# An antibody Fv against an HTH dtxR-type domain

The target, an HTH dtxR-type domain-containing protein from Nitrososphaerota, possibly shown as a single domain: MDILKEEALFVGTAEAEHVEMYLKAIWHIRERGEDVKISTIAKMLNIRKPSVFQMLKKLNAKDLVEYNKAGVTLTEEGEKIGSSMMRNSRLLGNLDG

The starting antibody Fv: VH: QVQLVQSGAEVKKPGASVKVSCKASGYTFTDYYMHWVRQAPGQRLEWMGDIEPDFVLIGYNQKFKGRVTITRDTSASTAYMELSSLRSEDTAVYYCARNGYAAPASWGQGTLVTVSS VL: DIVMTQSPLSLPVTPGEPASISCRSRQSLVYSGGENALAWYLQKPGQSPQLLIYKVSNRASGVPDRFSGSGSGTDFTLKISRVEAEDVGVYYCFQLVDKESTFGGGTKLEIK

In silico complex, binder last:
Amino acid sequence: MDILKEEALFVGTAEAEHVEMYLKAIWHIRERGEDVKISTIAKMLNIRKPSVFQMLKKLNAKDLVEYNKAGVTLTEEGEKIGSSMMRNSRLLGNLDG
Amino acid sequence: QVQLVQSGAEVKKPGASVKVSCKASGYTFTDYYMHWVRQAPGQRLEWMGDIEPDFVLIGYNQKFKGRVTITRDTSASTAYMELSSLRSEDTAVYYCARNGYAAPASWGQGTLVTVSS
Amino acid sequence: DIVMTQSPLSLPVTPGEPASISCRSRQSLVYSGGENALAWYLQKPGQSPQLLIYKVSNRASGVPDRFSGSGSGTDFTLKISRVEAEDVGVYYCFQLVDKESTFGGGTKLEIK
Repeated sequence: MDILKEEALFVGTAEAEHVEMYLKAIWHIRERGEDVKISTIAKMLNIRKPSVFQMLKKLNAKDLVEYNKAGVTLTEEGEKIGSSMMRNSRLLGNLDG
Repeated sequence: QVQLVQSGAEVKKPGASVKVSCKASGYTFTDYYMHWVRQAPGQRLEWMGDIEPDFVLIGYNQKFKGRVTITRDTSASTAYMELSSLRSEDTAVYYCARNGYAAPASWGQGTLVTVSS
Repeated sequence: DIVMTQSPLSLPVTPGEPASISCRSRQSLVYSGGENALAWYLQKPGQSPQLLIYKVSNRASGVPDRFSGSGSGTDFTLKISRVEAEDVGVYYCFQLVDKESTFGGGTKLEIK
């Protein structure tokens, strides 16, 4: 995470990259055939579980994911972002590490 | 292997309460929803409620009108279901079931609760 | 809550023959992302229910491939390509879309 993105002009950009990071993580976990759990997302992103939970609520409010007892799933729009960014992004480097 | 071990059978009088426990082992207790389901003799399965045990997200079947309370003790890896103001029609086998991928997948052995005067 | 209606209520089947069980919901089971949170269970006599199918068509671990699920929206089907004696029991559909999850009324499969 680049601290420069916390400046006023870059705050919106940093939030967008943060959103994309979560959507890519969810997409990747699902593509591995694994349950999309808060604990798995937290481990993959090296973020604490309460922060993951708060972000999932925000993503749900933005209609990018659904989080309920059926699990964490991507909406149609979340799917487009998650799959597209994994295929085309050079900014992510190697998230598999 | 996932195991869900429930408390033993109970006999209760109308108006009393019962609290059934479900002790989990073989997995990380806080990673999965726990469901409570009952079955009266000869009847269909009936969902009573569920809990996400890490953040305490609880859902209830409105049929029970607040008579059901679902709780958990994470240090004991144990979920609880308490049914109050018991009636004879509450005679049933009560099951706990851990959510797998998007559905209850592992079930306890069931707890028979008999309500009679 | 979402009412789930199963048919038939009773299904006598000759061993080796196919069987088909219908589950209809009063409301769509599609949630965001286009997925349907619909599961199928078998409860054999004297046993706890066991999961057969989750998310409409995915077999749970250890479930034979003669079991398959299909459908979307409000109409769902469980098929058994060749019924065996061990398949006897009551089959239930189950939804996890609504805040209040619900089971279907059950279909009793019997060998004839």

The site spanned helices bearing I38, K49 and F53, strands bearing E66, Y67 and L74, and a loop running from N68 to A70. Target residues carry no prefix here, while H: and L: mark the binder's heavy and light chains, each numbered sequentially. All structures and binding changes were computed, not observed. Each mutant was made from the best design so far, called the parent, and compared with it.

## CDR-L1, CDR-H1 and the target's strands

The mutant with S to R at position L:32 was predicted to engage the target more strongly than the starting design, which could not be docked reliably. The arginine formed salt bridges with D63 and E66 and hydrogen bonds to N60 and the backbones of N60 and V65. A long cation among acidic residues plausibly supplied an anchor. This mutant became the parent.

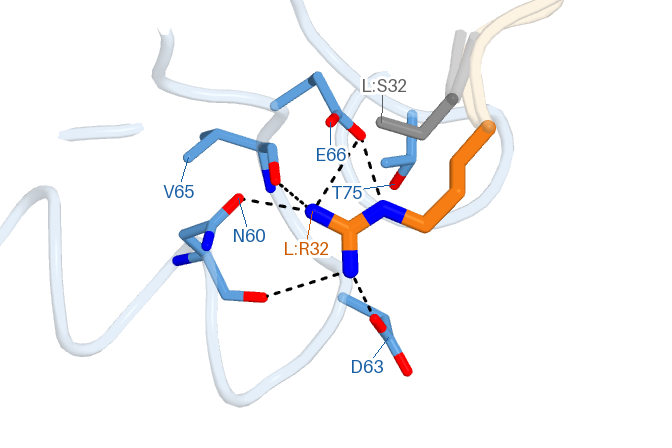
S to R at L:32 beside N60, D63, V65 and E66, with the old side chain gray, the new one orange and target residues blue. Only one of the repeated predictions is pictured each time, with dashes for its possible hydrogen bonds; a bond that most other predictions lack is treated as absent in the text.

With Y to W at position H:33, the modelled hold tightened, and the mutation was kept. The tyrosine had rested against K69 alone, whereas the broader indole lay along Y67, N68 and K69 and hydrogen-bonded to Y67. Nearby, H:D31 exchanged its salt bridge with K37 for one with K49, so the gain may have extended beyond the ring itself.

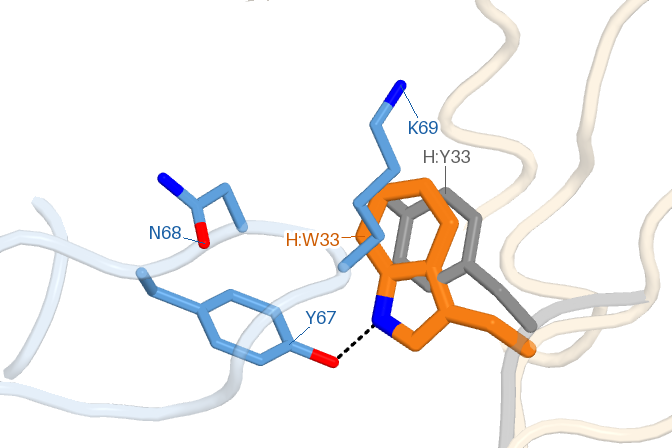
Y to W at H:33, with Y67, N68 and K69.

Between the parent and the mutant with R to H at position L:32, neither emerged as the better predicted binder. Histidine replaced the salt bridges to D63 and E66 with a hydrogen bond to E66, and touched L74 as well as T75. A backbone bond between L:G33 and L74 was lost. These changes apparently balanced, and arginine stayed.

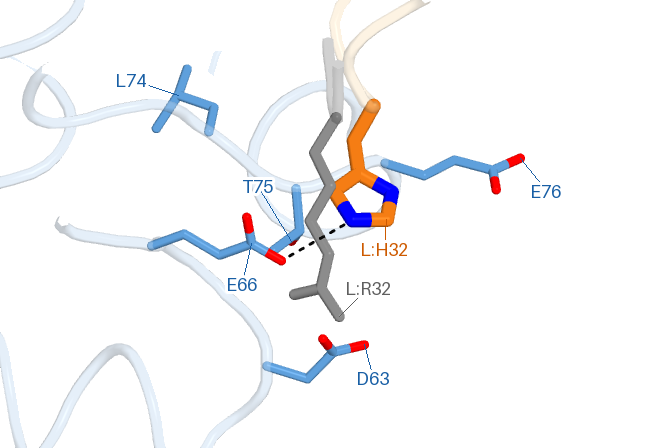
R to H at L:32, with D63, E66, L74 and T75.

## The heavy chain and the helical face

The mutant with D to L at position H:31 was computed to bind far more weakly than the parent. The aspartate had lain against S39 and paired with K49. Leucine offered the lysine no countercharge, a likely reason why no dependable complex emerged.

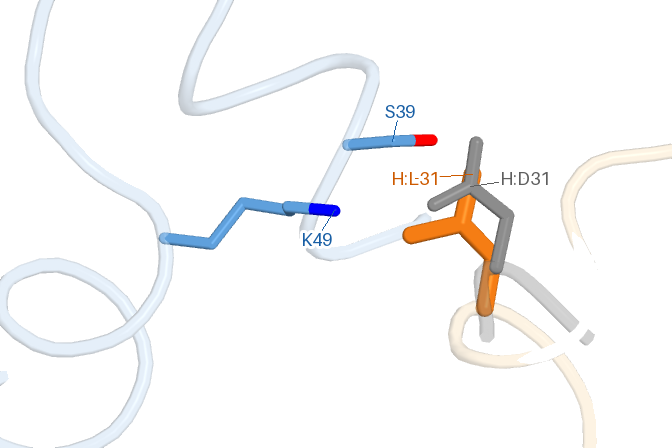
D to L at H:31, with S39 and K49.

With F to L at position H:55, the predicted grip loosened sharply. The phenyl ring of CDR-H2 had nestled among I38, K49, P50 and F53. Leucine kept the hydrophobic character but lacked the flat aromatic face, and the mutant could not be placed with confidence.

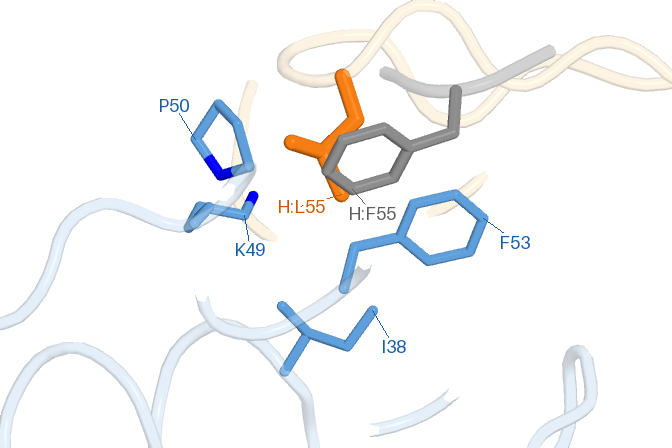
F to L at H:55, with I38, K49, P50 and F53.

Set against F to W at position H:55, the parent was by far the better predicted binder. Tryptophan touched the same residues as phenylalanine, but the hydrogen bonds from H:W33 to Y67 and from the H:T30 backbone to K49 disappeared. The larger ring may have displaced its neighbours.

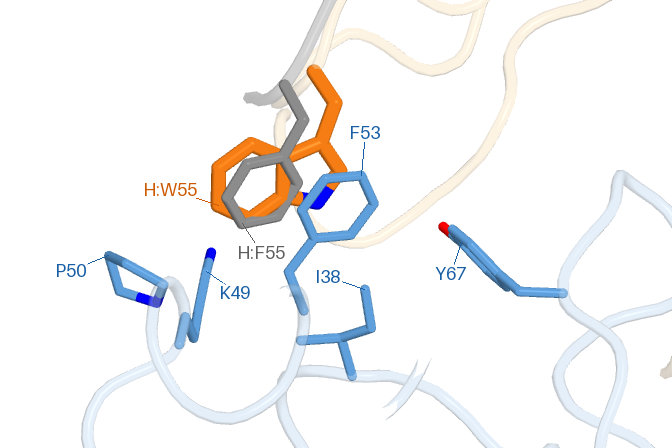
F to W at H:55, with I38, K49, P50, F53 and Y67.

## Around K69 and F53

The mutant with K to I at position L:99 engaged the target much less strongly than the parent in the model. Both residues in this CDR-L3 position hydrogen-bonded to K69 through their backbone, so the local contact did not explain the loss. Farther off, H:D31 switched from K49 back to K37, suggesting a shifted binding mode.

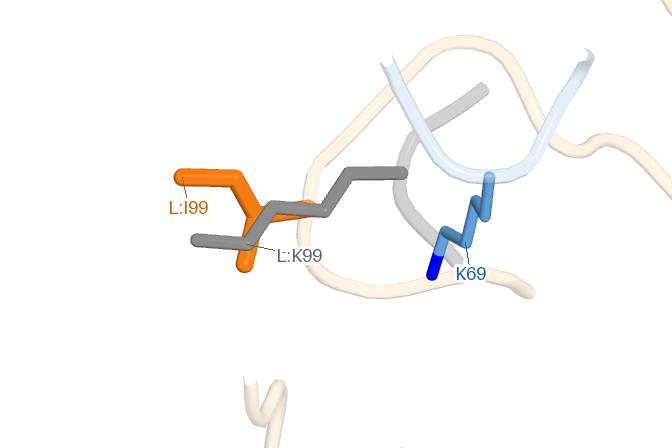
K to I at L:99, with K69.

With S to W at position L:101, the computed hold slackened greatly. The small serine had hydrogen-bonded to K69. An indole removed that hydroxyl and probably crowded the lysine, and no credible binding mode was found.

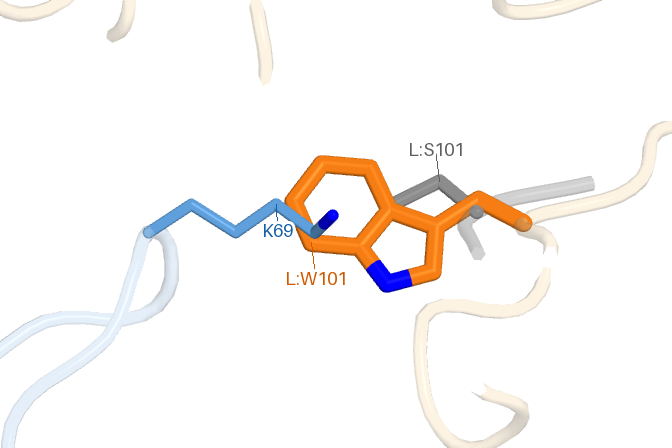
S to W at L:101 beside K69, with the mutant laid onto the parent's pose.

Of the parent and the mutant with W to N at position H:33, the parent was predicted to bind far better. Tryptophan had bonded to Y67 and covered the stretch from Y67 to K69. Asparagine, though able to hydrogen-bond, presumably offered too little surface, and the docking became uncertain.

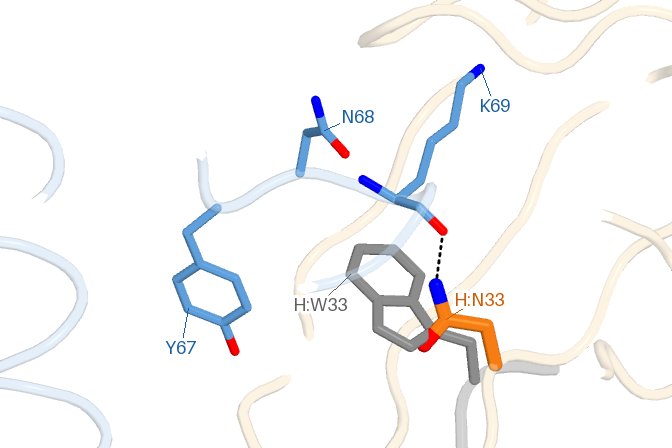
W to N at H:33, with Y67, N68 and K69.

The mutant with F to M at position H:55 was expected to bind much more weakly than the parent. Its placement on the target was unresolved. A flexible thioether apparently could not stand in for a rigid ring against I38, K49, P50 and F53.

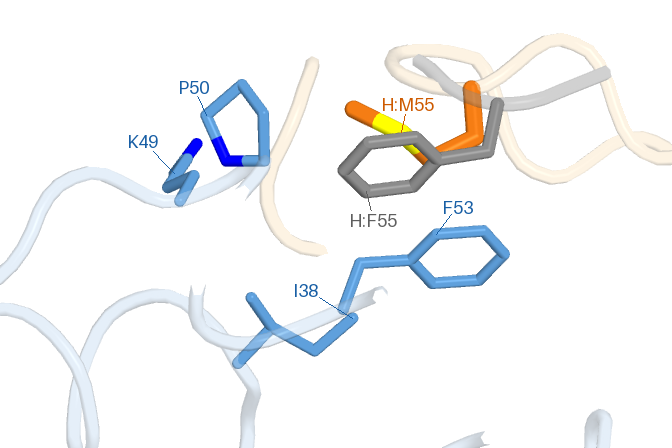
F to M at H:55, with I38, K49, P50 and F53.

With D to N at position H:50, the modelled hold weakened drastically. This CDR-H2 aspartate had formed a salt bridge with K69, and without it no reliable complex was obtained. Because asparagine is nearly the same shape, the missing charge was the likeliest cause.

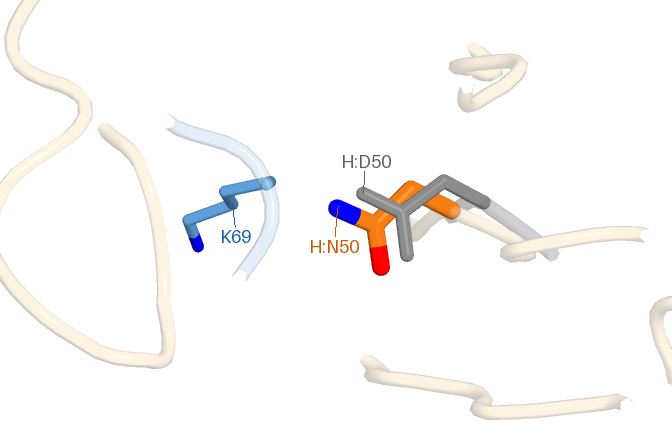
D to N at H:50, with K69.

Compared with S to Y at position L:101, the parent was much the stronger predicted binder. Tyrosine retained a hydroxyl, but carried it well beyond where serine had met K69, and the mutant found no convincing orientation. As with tryptophan, bulk seemed to be the obstacle.

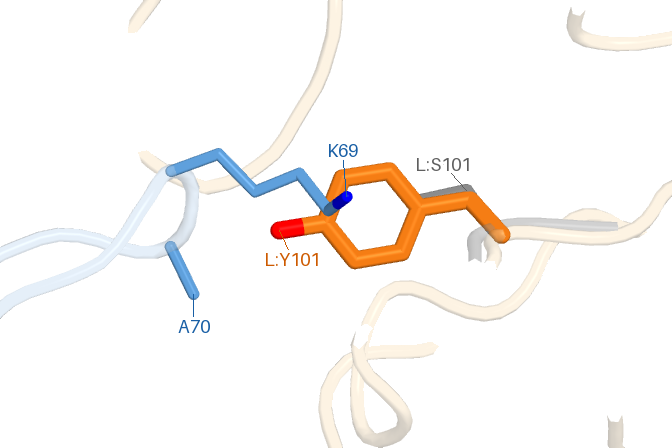
S to Y at L:101 beside K69 and A70, with the mutant laid onto the parent's pose.

The mutant with F to K at position H:55 was computed to engage the target far less strongly than the parent. It put a positive charge where the ring had met a largely nonpolar patch beside K49, and it could not be docked reliably. Together, the replacements suggested that this patch selected for both the size and the shape of phenylalanine.

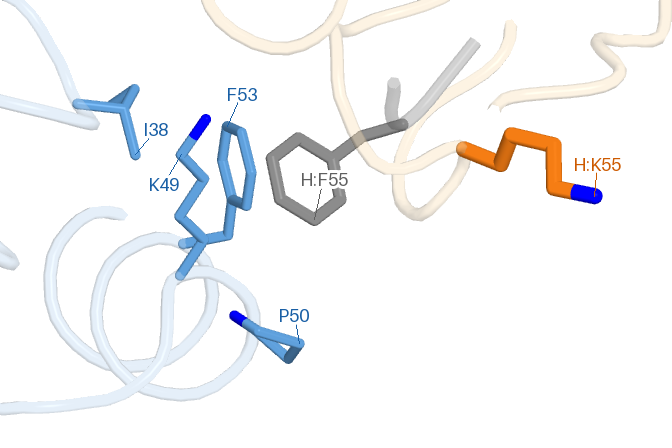
F to K at H:55, with I38, K49, P50 and F53.

## Y67 and the strand edge

With E to D at position H:52, the predicted hold tightened, and this mutant became the parent. Glutamate had only grazed Y67, whereas aspartate sat against it and formed a hydrogen bond. H:D50 and L:L96 also closed in on K69, although the H:T30 backbone lost its bond to K49. The shorter side chain probably positioned the same charge more suitably.

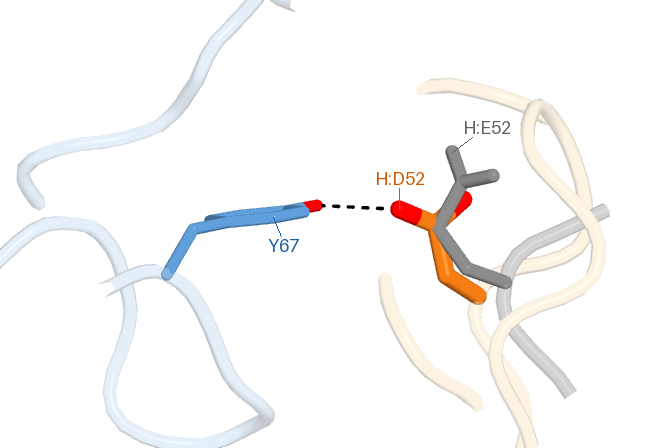
E to D at H:52, with Y67.

Of the parent and the mutant with R to N at position L:32, the mutant was the better predicted binder and was carried forward. In this parent, arginine paired with E66 and touched T75, but no longer reached D63. Asparagine hydrogen-bonded to E66 and lay against L74 and T75. Like histidine, it suggested that a polar partner for E66 could serve without a full positive charge.

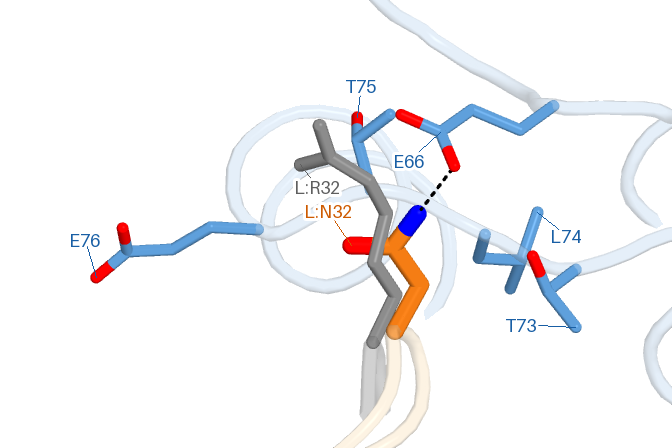
R to N at L:32, with E66, T73, L74 and T75.

## The surroundings of K49, K37 and K69

The mutant with D to E at position H:54 was predicted to bind about as strongly as the parent. Both acids formed a salt bridge with K49, and glutamate added some side-chain contact with it. The flexible lysine could presumably meet either length. Aspartate was retained.

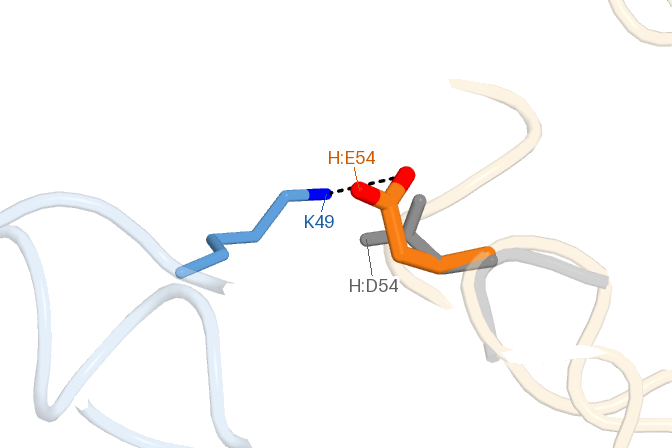
D to E at H:54, with K49.

With Y to M at position H:32, the computed hold loosened. Both side chains leaned on K37, so the contacts gave no clear reason, although a ring may have supported the lysine's aliphatic stem better. Tyrosine stayed.

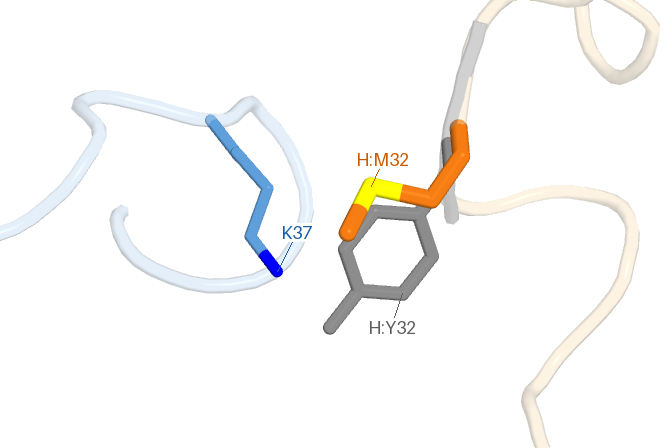
Y to M at H:32, with K37.

When K to I at position L:99 was tried on the current parent, the parent again was the better predicted binder, by a plain but smaller margin than before. The backbone bond to K69 persisted and no other contact changed, leaving the preference for lysine unexplained.

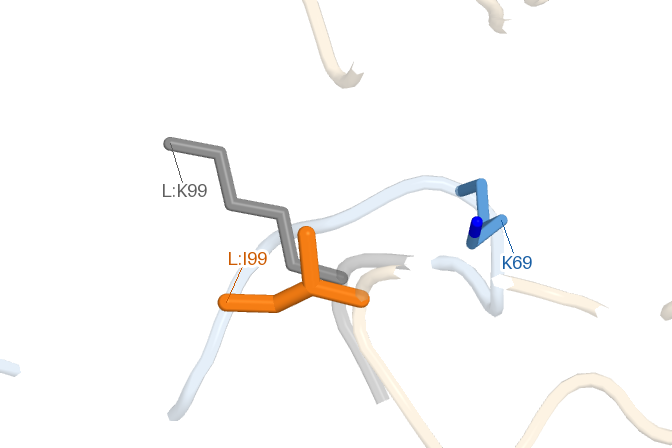
K to I at L:99 in the later parent, with K69.

## The whole interface

The best design carried Y to W at position H:33, E to D at position H:52 and, by way of arginine, S to N at position L:32. It was predicted to bind far better than the starting Fv, with a confidently modelled interface.

Its sequence was: VH: QVQLVQSGAEVKKPGASVKVSCKASGYTFTDYWMHWVRQAPGQRLEWMGDIDPDFVLIGYNQKFKGRVTITRDTSASTAYMELSSLRSEDTAVYYCARNGYAAPASWGQGTLVTVSS VL: DIVMTQSPLSLPVTPGEPASISCRSRQSLVYNGGENALAWYLQKPGQSPQLLIYKVSNRASGVPDRFSGSGSGTDFTLKISRVEAEDVGVYYCFQLVDKESTFGGGTKLEIK

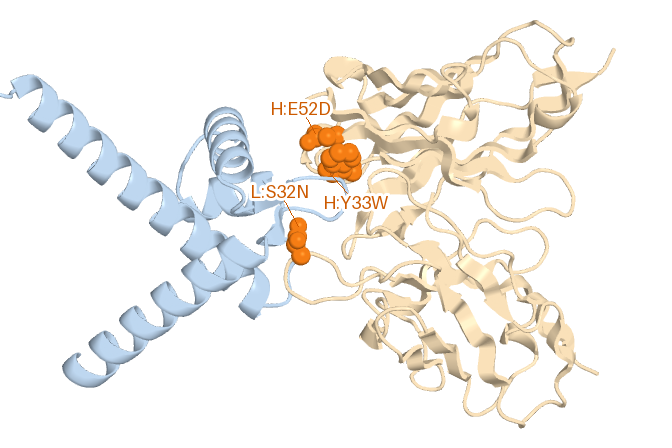
The final complex, with the target pale blue, the binder pale orange and the side chains that differ from the start as orange spheres.

The predictions favored a binder that surrounded K69, with an acid at H:50, a small serine at L:101 and a broad tryptophan at H:33 reaching to Y67. Y67 was better served by aspartate than glutamate at H:52. On the helical face, they favored phenylalanine at H:55, tyrosine at H:32 against K37, and acids facing K49 from H:31 and H:54, the latter of either length. At L:32 they favored a polar partner for E66, with asparagine doing best.

The changes they disfavored were neutralizing H:31 or H:50, shrinking H:33, putting a bulky ring at L:101, and replacing L:K99 with isoleucine or H:Y32 with methionine. At H:55, every alternative tried was predicted to bind far worse, whether smaller, larger, more flexible or charged.